# Shaping a nanobody against an NTF2-related export protein

The surface this nanobody covers is a patch of helices and neighbouring loops on an NTF2-related export protein from Strongyloididae. It mixes nonpolar side chains with charged and polar ones.

Target sequence: MANEKYISVDEKVCEAATNFSRLFFHSFDGKRGALIQMFTLDNPTFVFNGQPYQGYDSIKQFLHDHPDTDHSINVLDGHQVDFNMGYTDPIHMVCSGRVRSGKCVKPFTSTFLLVKEDGLHRAKAVQMRYLY

Starting nanobody: EVQLLESGGGEVQPGGSLRLSCAASGFIFSDFIMSWYRQAPGKQREWVSHIVFDIMTNYAESVKGRFTISRDNAKNTLYLQMSSLRAEDTAVYYCARWEDKGGRRTIVWGQGTLVTVKP

This is the structural model for those sequences.
């Protein structure tokens, strides 16, 4: 009874997190102009190395100005979250790995709050930090 | 000048198949997530399927296993292959694209193509 529910939810959460991570970093590295489509309907947030970018226009400008990158994900965790904000299927996702920018390769970490809109998980909040 | 033009609708018997097409112009087609929606008479428009670039497809539960979304980026065309059609699939089908304008997400719609599954 309860075990079947949690097993099914865990499988869907893992699949959603894996799919989102693939789409997000594929777009970040190779389709940067299209990446904004991976963000939610209203007022998403992106925090990069402590600097916040609020809303579509601010995030779009940050993404446009950000150097070319190649992210490799080593660790990915996701779990369903429960909060009373009216979001459908909210997921908290954490990933880490390495990013190449120019000649430099750095470790990075990133966290995401994902919500589902018309069959697609999108980022409501992203925090990303490149480590030196 | 974004334009989406659906075609391929018509009448079909239950269990039949149809292939819908959507010709796209006025934007870089390959850069966009493309979707199909449908609206049955007297009901709200509902999401049917989307295709995320060339990477991933998803379907509403009511059509999973029967419908297949695809795209041809060289022809700027989105497709929906519908099989095992049922009476409840009768609707106007719309091609759709998301648009980011003025800090708001909006949807650009085609004119729609009618699919009628005869009882």
């Amino acid at each position: 009874m309860a075990n079947e529910k949690y097993i099914s939810v865990d499988e869907k959460v893992c699949e959603a997190a894996t799919n989102f991570s693939r789409l997000f970093f594929h777009s970040f590295d190779g389709k940067r102009g299209a990446l904004i489509q991976m963000f939610t309907l209203d007022n998403p947030t992106f925090v990069f190395n402590g600097q916040p970018y609020q809303g579509y226009d601010s995030i779009k400008q940050f993404l446009h100005d950000h150097p070319d990158t190649d992210h490799s994900i080593n660790v990915l965790d996701g779990h369903q979250v429960d909060f009373n904000m009216g979001y459908t299927d909210p997921i908290h996702m954490v990933c880490s790995g390495r990013v190449r920018s120019g000649k430099c390769v750095k470790p990075f970490t990133s966290t995401f709050l994902l919500v589902k809109e018309d069959g697609l998980h999108r980022a409501k909040a992203v925090q990303m930090r490149y480590l030196y | 000048e974004v334009q989406l033009l659906e075609s391929g609708g018509g009448e079909v018997q239950p269990g039949g198949s149809l292939r819908l097409s959507c010709a796209a112009s006025g934007f870089i087609f390959s850069d966009f997530i493309m979707s199909w929606y449908r609206q049955a008479p007297g009901k709200q428009r509902e999401w049917v399927s989307h295709i995320v670039f060339d990477i991933m497809t998803n379907y509403a539960e009511s059509v999973k296993g029967r419908f297949t979304i695809s795209r041809d980026n060289a022809k700027n065309t989105l497709y929906l292959q519908m099989s095992s059609l049922r009476a409840e699939d009768t609707a106007v089908y719309y091609c759709a694209r998301w648009e980011d304008k003025g800090g708001r997400r909006t949807i650009v719609w085609g004119q729609g193509t009618l699919v009628t599954v005869k009882p």

Residues are numbered sequentially along each chain, not by an antibody scheme. Every structure and outcome here is a computed prediction, and none has been tested by experiment. Each step makes one change to the running best, which at first is the starting nanobody, and is compared with it.

## Val52 to Phe

Q: Val52, in the binder's CDR2 loop, rests against the target's Leu23. What happens if it becomes Phe?

A: The design ranks worse, so Val stays. The ring reaches target Leu120 as well as Leu23, but the binder's His50 loses contact with target Gly119. A rigid aromatic group may be too bulky here.

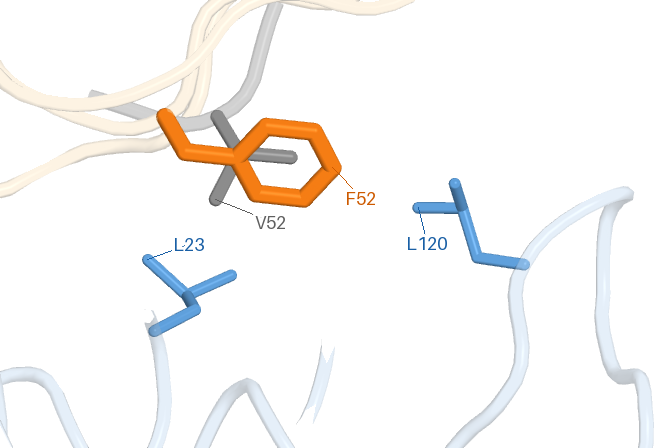
Val52 to Phe beside target Leu23 and Leu120, with the old side chain gray, the new one orange and the target's residues blue. The close-ups each come from a single predicted structure, whose polar contacts are dashed; only those that persist from model to model count as bonds in the text.

## Asn58 to Arg

Q: Asn58 of CDR2 only grazes target Gly119. How does Arg fare there?

A: Predicted affinity falls sharply, and the change is dropped. Arg hydrogen-bonds to the target's Gly119 backbone and touches its Leu120, but lies near its positive Lys116. The binder's Tyr37 also loses its hold on target Asp118. Repulsion and that loss probably outweigh the gains.

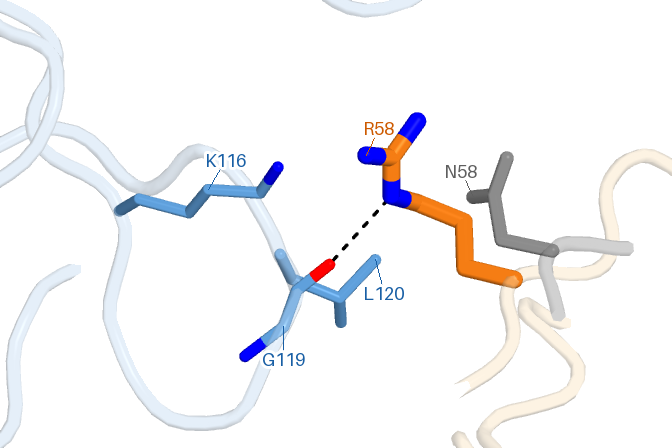
Asn58 to Arg, with target Lys116, Gly119 and Leu120.

## Phe53 to Arg

Q: Phe53 of CDR2 lies against target Lys31 and Ala34. What follows from putting Arg in its place?

A: The design ranks far worse, and Phe stays. The binder can no longer be placed with confidence, so no new contacts can be trusted. A positive charge plausibly suits neither the lysine nor the nonpolar alanine.

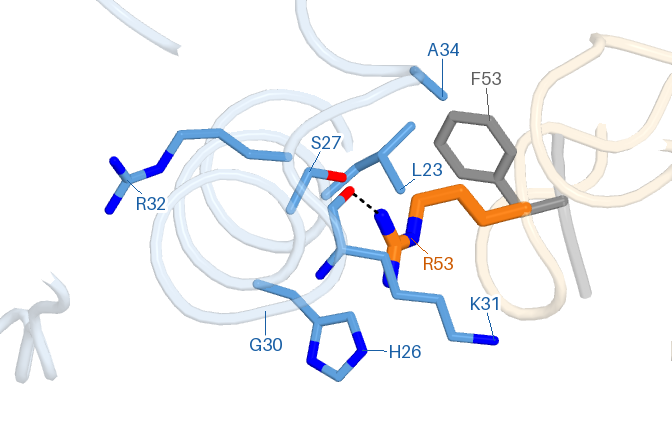
Phe53 to Arg, with target residues including Leu23, Lys31, Arg32 and Ala34.

## Arg105 to Ala

Q: Arg105 of CDR3 touches target Leu41 and sits close to target Arg122. What does trimming it to Ala do?

A: Predicted affinity rises, and this becomes the running best. Ala keeps the Leu41 contact and adds target Tyr56, while the binder's Trp98 settles against target Ile36, Gln37 and Tyr56. Removing a long side chain and its repulsion from Arg122 likely lets the loop sit closer.

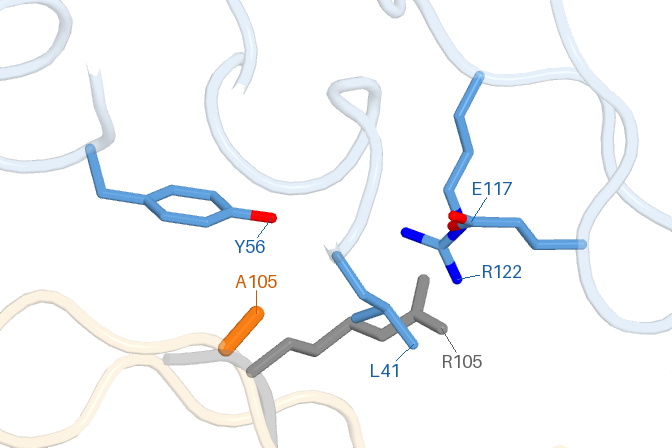
Arg105 to Ala, with target Leu41, Tyr56, Glu117 and Arg122.

## Lys101 to Ser

Q: Lys101, also in CDR3, makes no lasting contact with the target. Does a change to Ser matter?

A: The ranking is about the same, and Lys is retained. Ser finds no steady partner either, which suggests that this side chain contributes little to the interface.

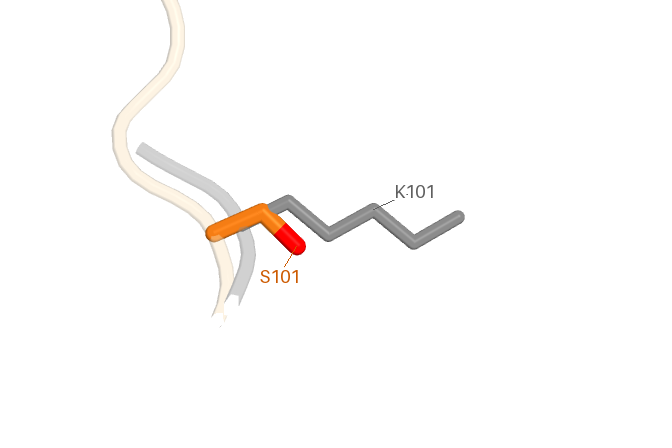
Lys101 to Ser, with no target residue near enough to be drawn.

## Ile55 to Leu

Q: Ile55 of CDR2 leans on Leu23 and His26 in a target helix. What about its isomer, Leu?

A: Predicted affinity holds roughly level, so Ile stays. Leu touches the same residues, and this spot seems indifferent to where a side chain of this size branches.

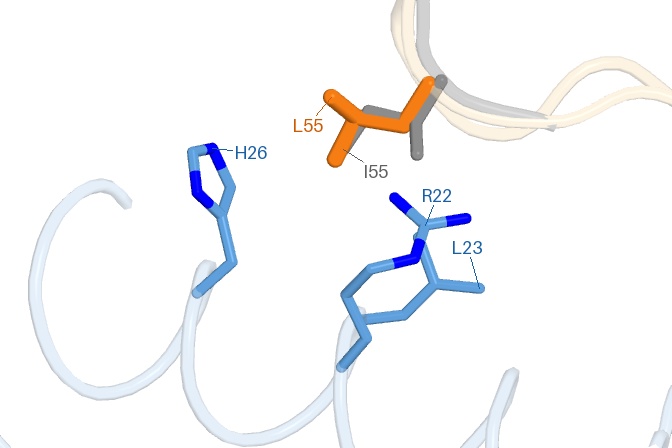
Ile55 to Leu, with target Arg22, Leu23 and His26.

## Asp100 to Ala

Q: In the running best, Asp100 of CDR3 forms a salt bridge with target Lys60 but also lies near target Asp57. What if it becomes Ala?

A: The design ranks about the same and is not carried forward. Ala rests on target Tyr56. Losing the charge removes an attraction and a repulsion together, and these may roughly cancel.

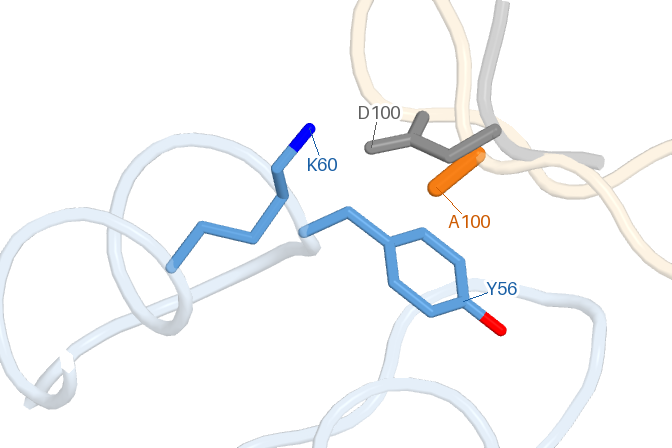
Asp100 to Ala, with target Tyr56 and Lys60.

## Asp100 to Asn

Q: Take the same Asp100, near target Asp57 and Lys60. How does Asn compare, with a similar shape and no charge?

A: It ranks far worse, and Asp stays. Asn touches target Tyr56, while the binder's Ala105 loses its contact with that ring. Charge loss alone is an unlikely cause, since Ala is tolerated, and the contacts do not fully explain so large a fall.

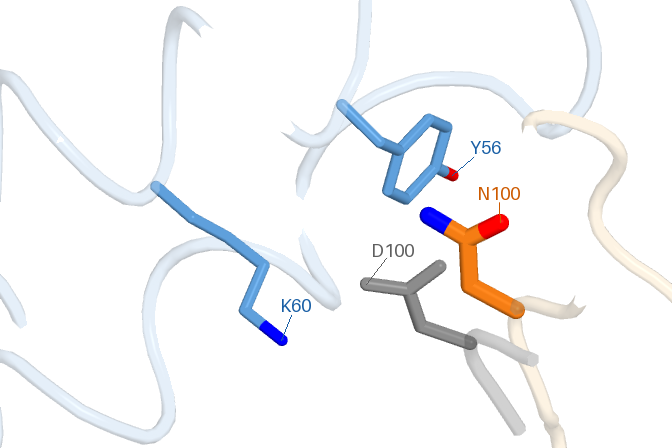
Asp100 to Asn, with target Tyr56 and Lys60.

## His50 to Gln

Q: His50 of CDR2 sits against target Gly119 and Leu120. What is the effect of Gln?

A: Predicted affinity falls, so His remains. Gln keeps the contact with Leu120 but loses Gly119. A flat ring may cover this stretch of the target better than a flexible amide does.

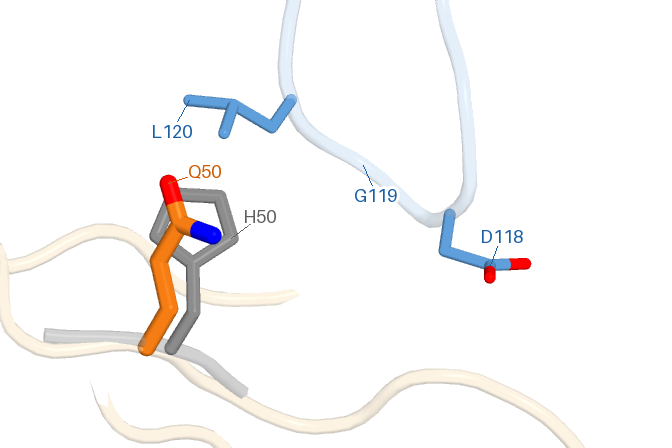
His50 to Gln, with target Asp118, Gly119 and Leu120.

## Ile55 to Tyr

Q: Return to the binder's Ile55, on target Leu23 and His26. What does Tyr do there?

A: The design ranks worse and is set aside. Tyr only brushes His26, and the binder shifts. Its Trp47 and His50 trade some contacts for others, and its Tyr37 loses the hydrogen bond to target Asp118. The large ring probably cannot fit where Ile and Leu do.

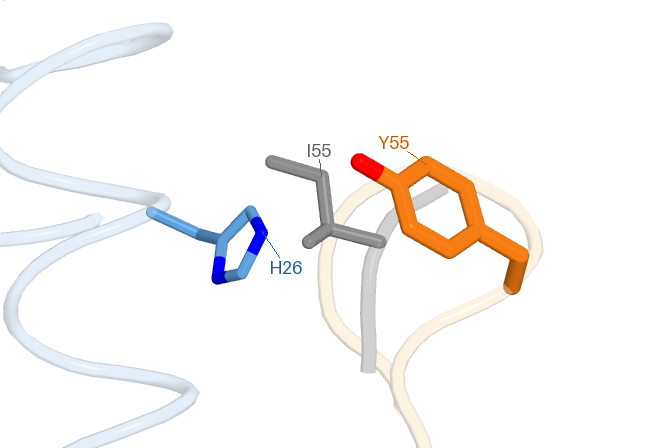
Ile55 to Tyr beside target His26, with the old binder laid onto the new pose.

## Asp31 to Tyr

Q: Asp31 of CDR1 forms a salt bridge with target Lys31, and its backbone hydrogen-bonds to target Gln37. Where does a change to Tyr leave the design?

A: It ranks far worse, and Asp is kept. The backbone bond survives, but the salt bridge is gone and the binder's Phe53 no longer touches that lysine. The charge pair may both attract the target and hold its lysine against the Phe ring.

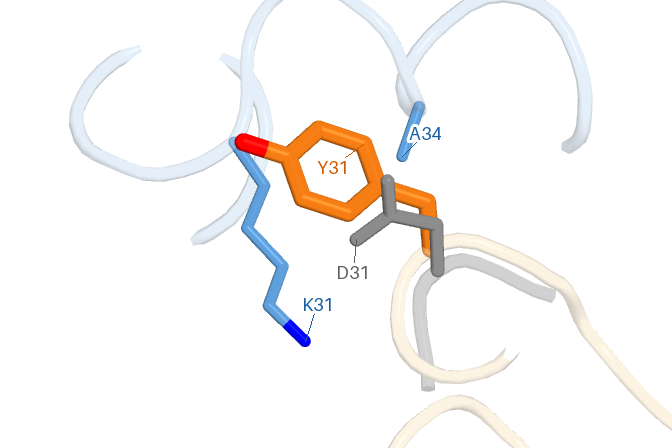
Asp31 to Tyr, with target Lys31 and Ala34.

## Phe53 to Leu

Q: Suppose the binder's Phe53, against target Lys31 and Ala34, becomes Leu. What then?

A: Predicted affinity hardly moves, and Phe stays. Leu makes only glancing contact with target Ser27, Lys31 and Ala34. Nonpolar character seems to matter more here than the ring itself.

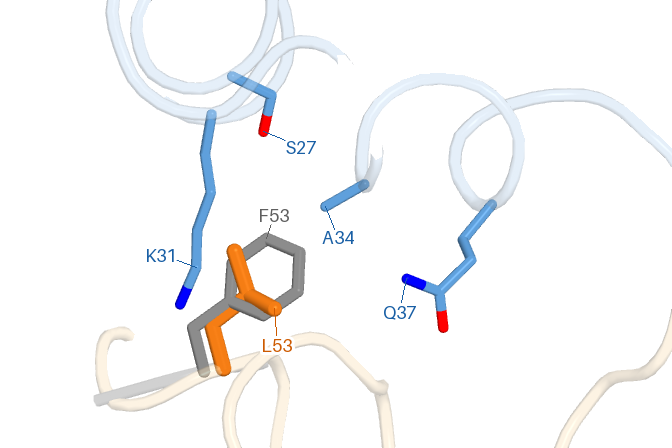
Phe53 to Leu, with target Ser27, Lys31, Ala34 and Gln37.

## Ile33 to Gln

Q: Ile33 of CDR1 presses against target Gln37 and hydrogen-bonds to it through the backbone. How does a change to Gln turn out?

A: Predicted affinity falls steeply, so Ile remains. The local contacts persist, and gains elsewhere include a salt bridge from binder Lys64 to target Glu15. However, the binder's Tyr37, His50 and Ile55 lose interactions with target Asp118, Gly119 and Leu23, respectively. A polar side chain here may disturb how the whole binder sits.

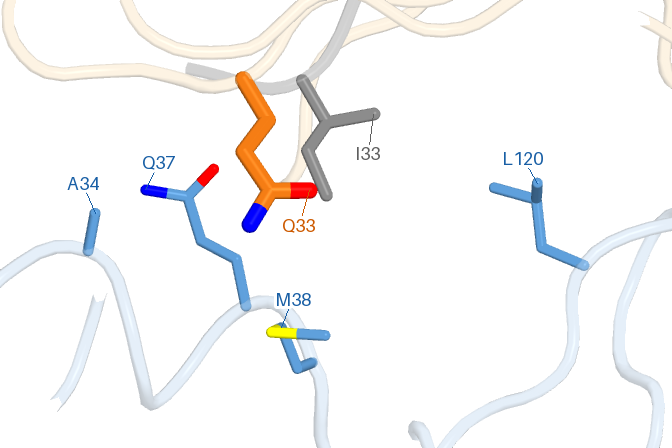
Ile33 to Gln, with target Ala34, Gln37, Met38 and Leu120.

## His50 to Tyr

Q: The binder's His50 still lies on target Gly119 and Leu120. What comes of exchanging it for Tyr?

A: The ranking is essentially unchanged, and His stays. Tyr keeps those contacts, and both it and the binder's Asn58 hydrogen-bond to the Gly119 backbone. This fits a preference for a ring, though the added bonds bring no clear benefit.

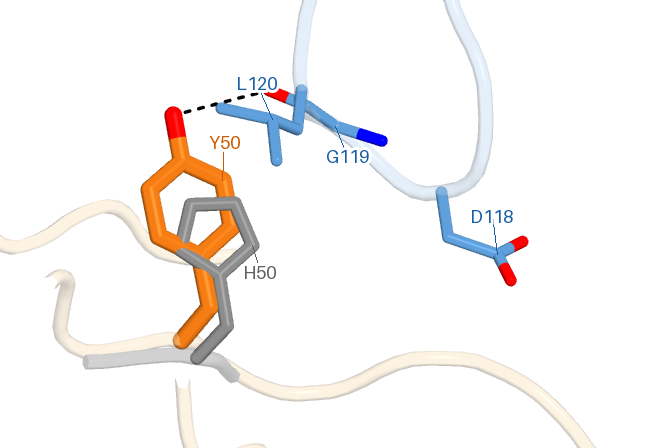
His50 to Tyr, with target Asp118, Gly119 and Leu120.

## Val52 to Leu

Q: Consider again the binder's Val52, which touches target Leu23. How does Leu fare?

A: It ranks better and joins Ala105 in the running best. Leu spans target Leu23 and Leu120, and the binder's Phe53 now reaches Leu23 too, although its Ile33, His50 and Met56 lose some packing. Phe at position 52 reaches the same leucines yet ranks worse, so the smaller, more flexible Leu probably fits the space better.

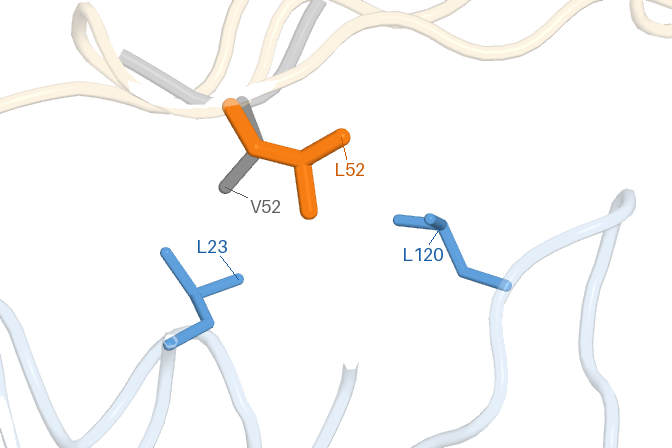
Val52 to Leu, with target Leu23 and Leu120.

## Phe53 to Tyr

Q: The binder's Phe53 now contacts target Leu23, Lys31 and Ala34. What does adding a hydroxyl, to make Tyr, do?

A: The design ranks far worse, and Phe is kept. Tyr retains those contacts and hydrogen-bonds to target Gln37 and the Ala34 backbone. Packing against Gln37 passes from the binder's Phe32 to its Ile33. The contacts do not readily explain the fall, but the new bonds may not repay the cost of stripping water from the hydroxyl.

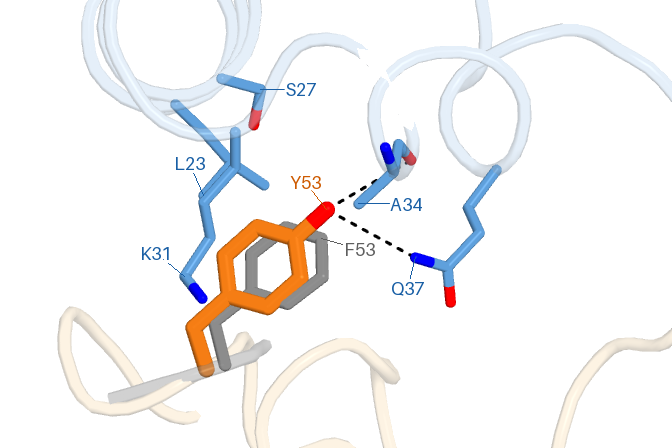
Phe53 to Tyr, with target Leu23, Ser27, Lys31, Ala34 and Gln37.

## Ile33 to Ala

Q: In the running best, Ile33 holds target Gln37 only through a backbone hydrogen bond. What happens when it shrinks to Ala?

A: There is a large fall in predicted affinity, and Ile stays. No reliable bound arrangement emerges. Together with the Gln result, this suggests that Ile's nonpolar bulk supports the binding surface in a way its direct contacts do not reveal.

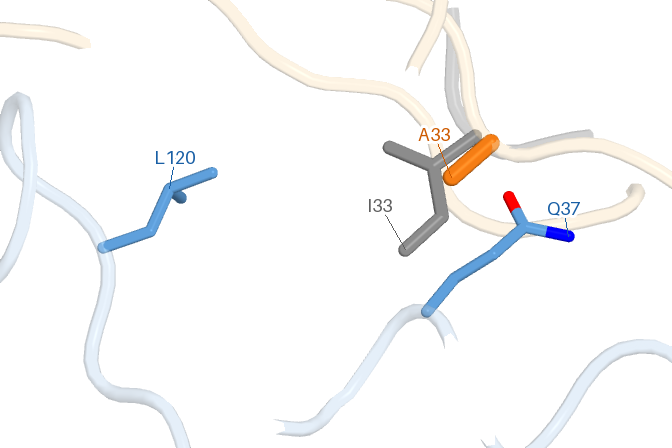
Ile33 to Ala, with target Gln37 and Leu120.

## Asp100 to Phe

Q: The binder's Asp100 still pairs with target Lys60, close to target Asp57. What is the result with Phe?

A: Predicted affinity rises, and the change is kept. The ring nestles among target Ile36, Gln37, Leu41 and Tyr56, while the backbone hydrogen-bonds to Lys60. The binder's Trp98 gives up Ile36, Gln37 and Tyr56 for Leu41, and its Gly103 gains a backbone bond with target Asn43. Since neither Ala nor Asn helps, the gain likely comes from filling this largely nonpolar patch more than from removing the charge.

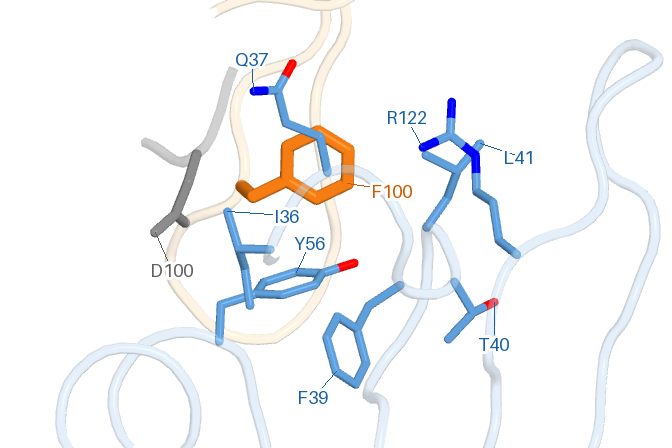
Asp100 to Phe, with target residues including Ile36, Gln37, Leu41 and Tyr56.

## The resulting design

The overall best carries Arg105 to Ala, Val52 to Leu and Asp100 to Phe. It ranks far better than the starting nanobody, and its interface is predicted with confidence.

Final sequence: EVQLLESGGGEVQPGGSLRLSCAASGFIFSDFIMSWYRQAPGKQREWVSHILFDIMTNYAESVKGRFTISRDNAKNTLYLQMSSLRAEDTAVYYCARWEFKGGRATIVWGQGTLVTVKP

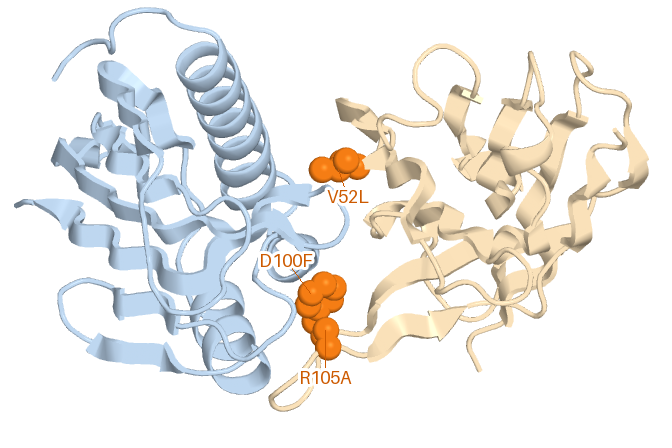
The whole final complex, with the target pale blue, the binder pale orange and the side chains that differ from the start as orange spheres.

## What this target wants from a binder

The predictions favor well-fitted nonpolar side chains on two patches. Around target Leu23 and Leu120, they favor Leu at binder position 52, Phe or Leu at 53, and Ile or Leu at 55, with a His or Tyr ring nearby at 50. Around target Leu41 and Tyr56, they favor Phe at binder position 100 and a small, uncharged Ala at 105.

Polar contacts frame these patches. The predictions favor keeping the binder's Asp31 paired with target Lys31, and the binder's framework Tyr37 bonded to target Asp118. They also favor keeping Ile at binder position 33, whose backbone holds target Gln37.

They disfavor positive charge near target Lys116 or Arg122. On the binder, they argue against bulky aromatics at 52 and 55, Arg or Tyr at 53, Gln at 50, Asn at 100, and a small or polar residue at 33. An extra hydrogen bond is not enough to raise predicted affinity on this surface, where the size and character of a side chain appear to count for more.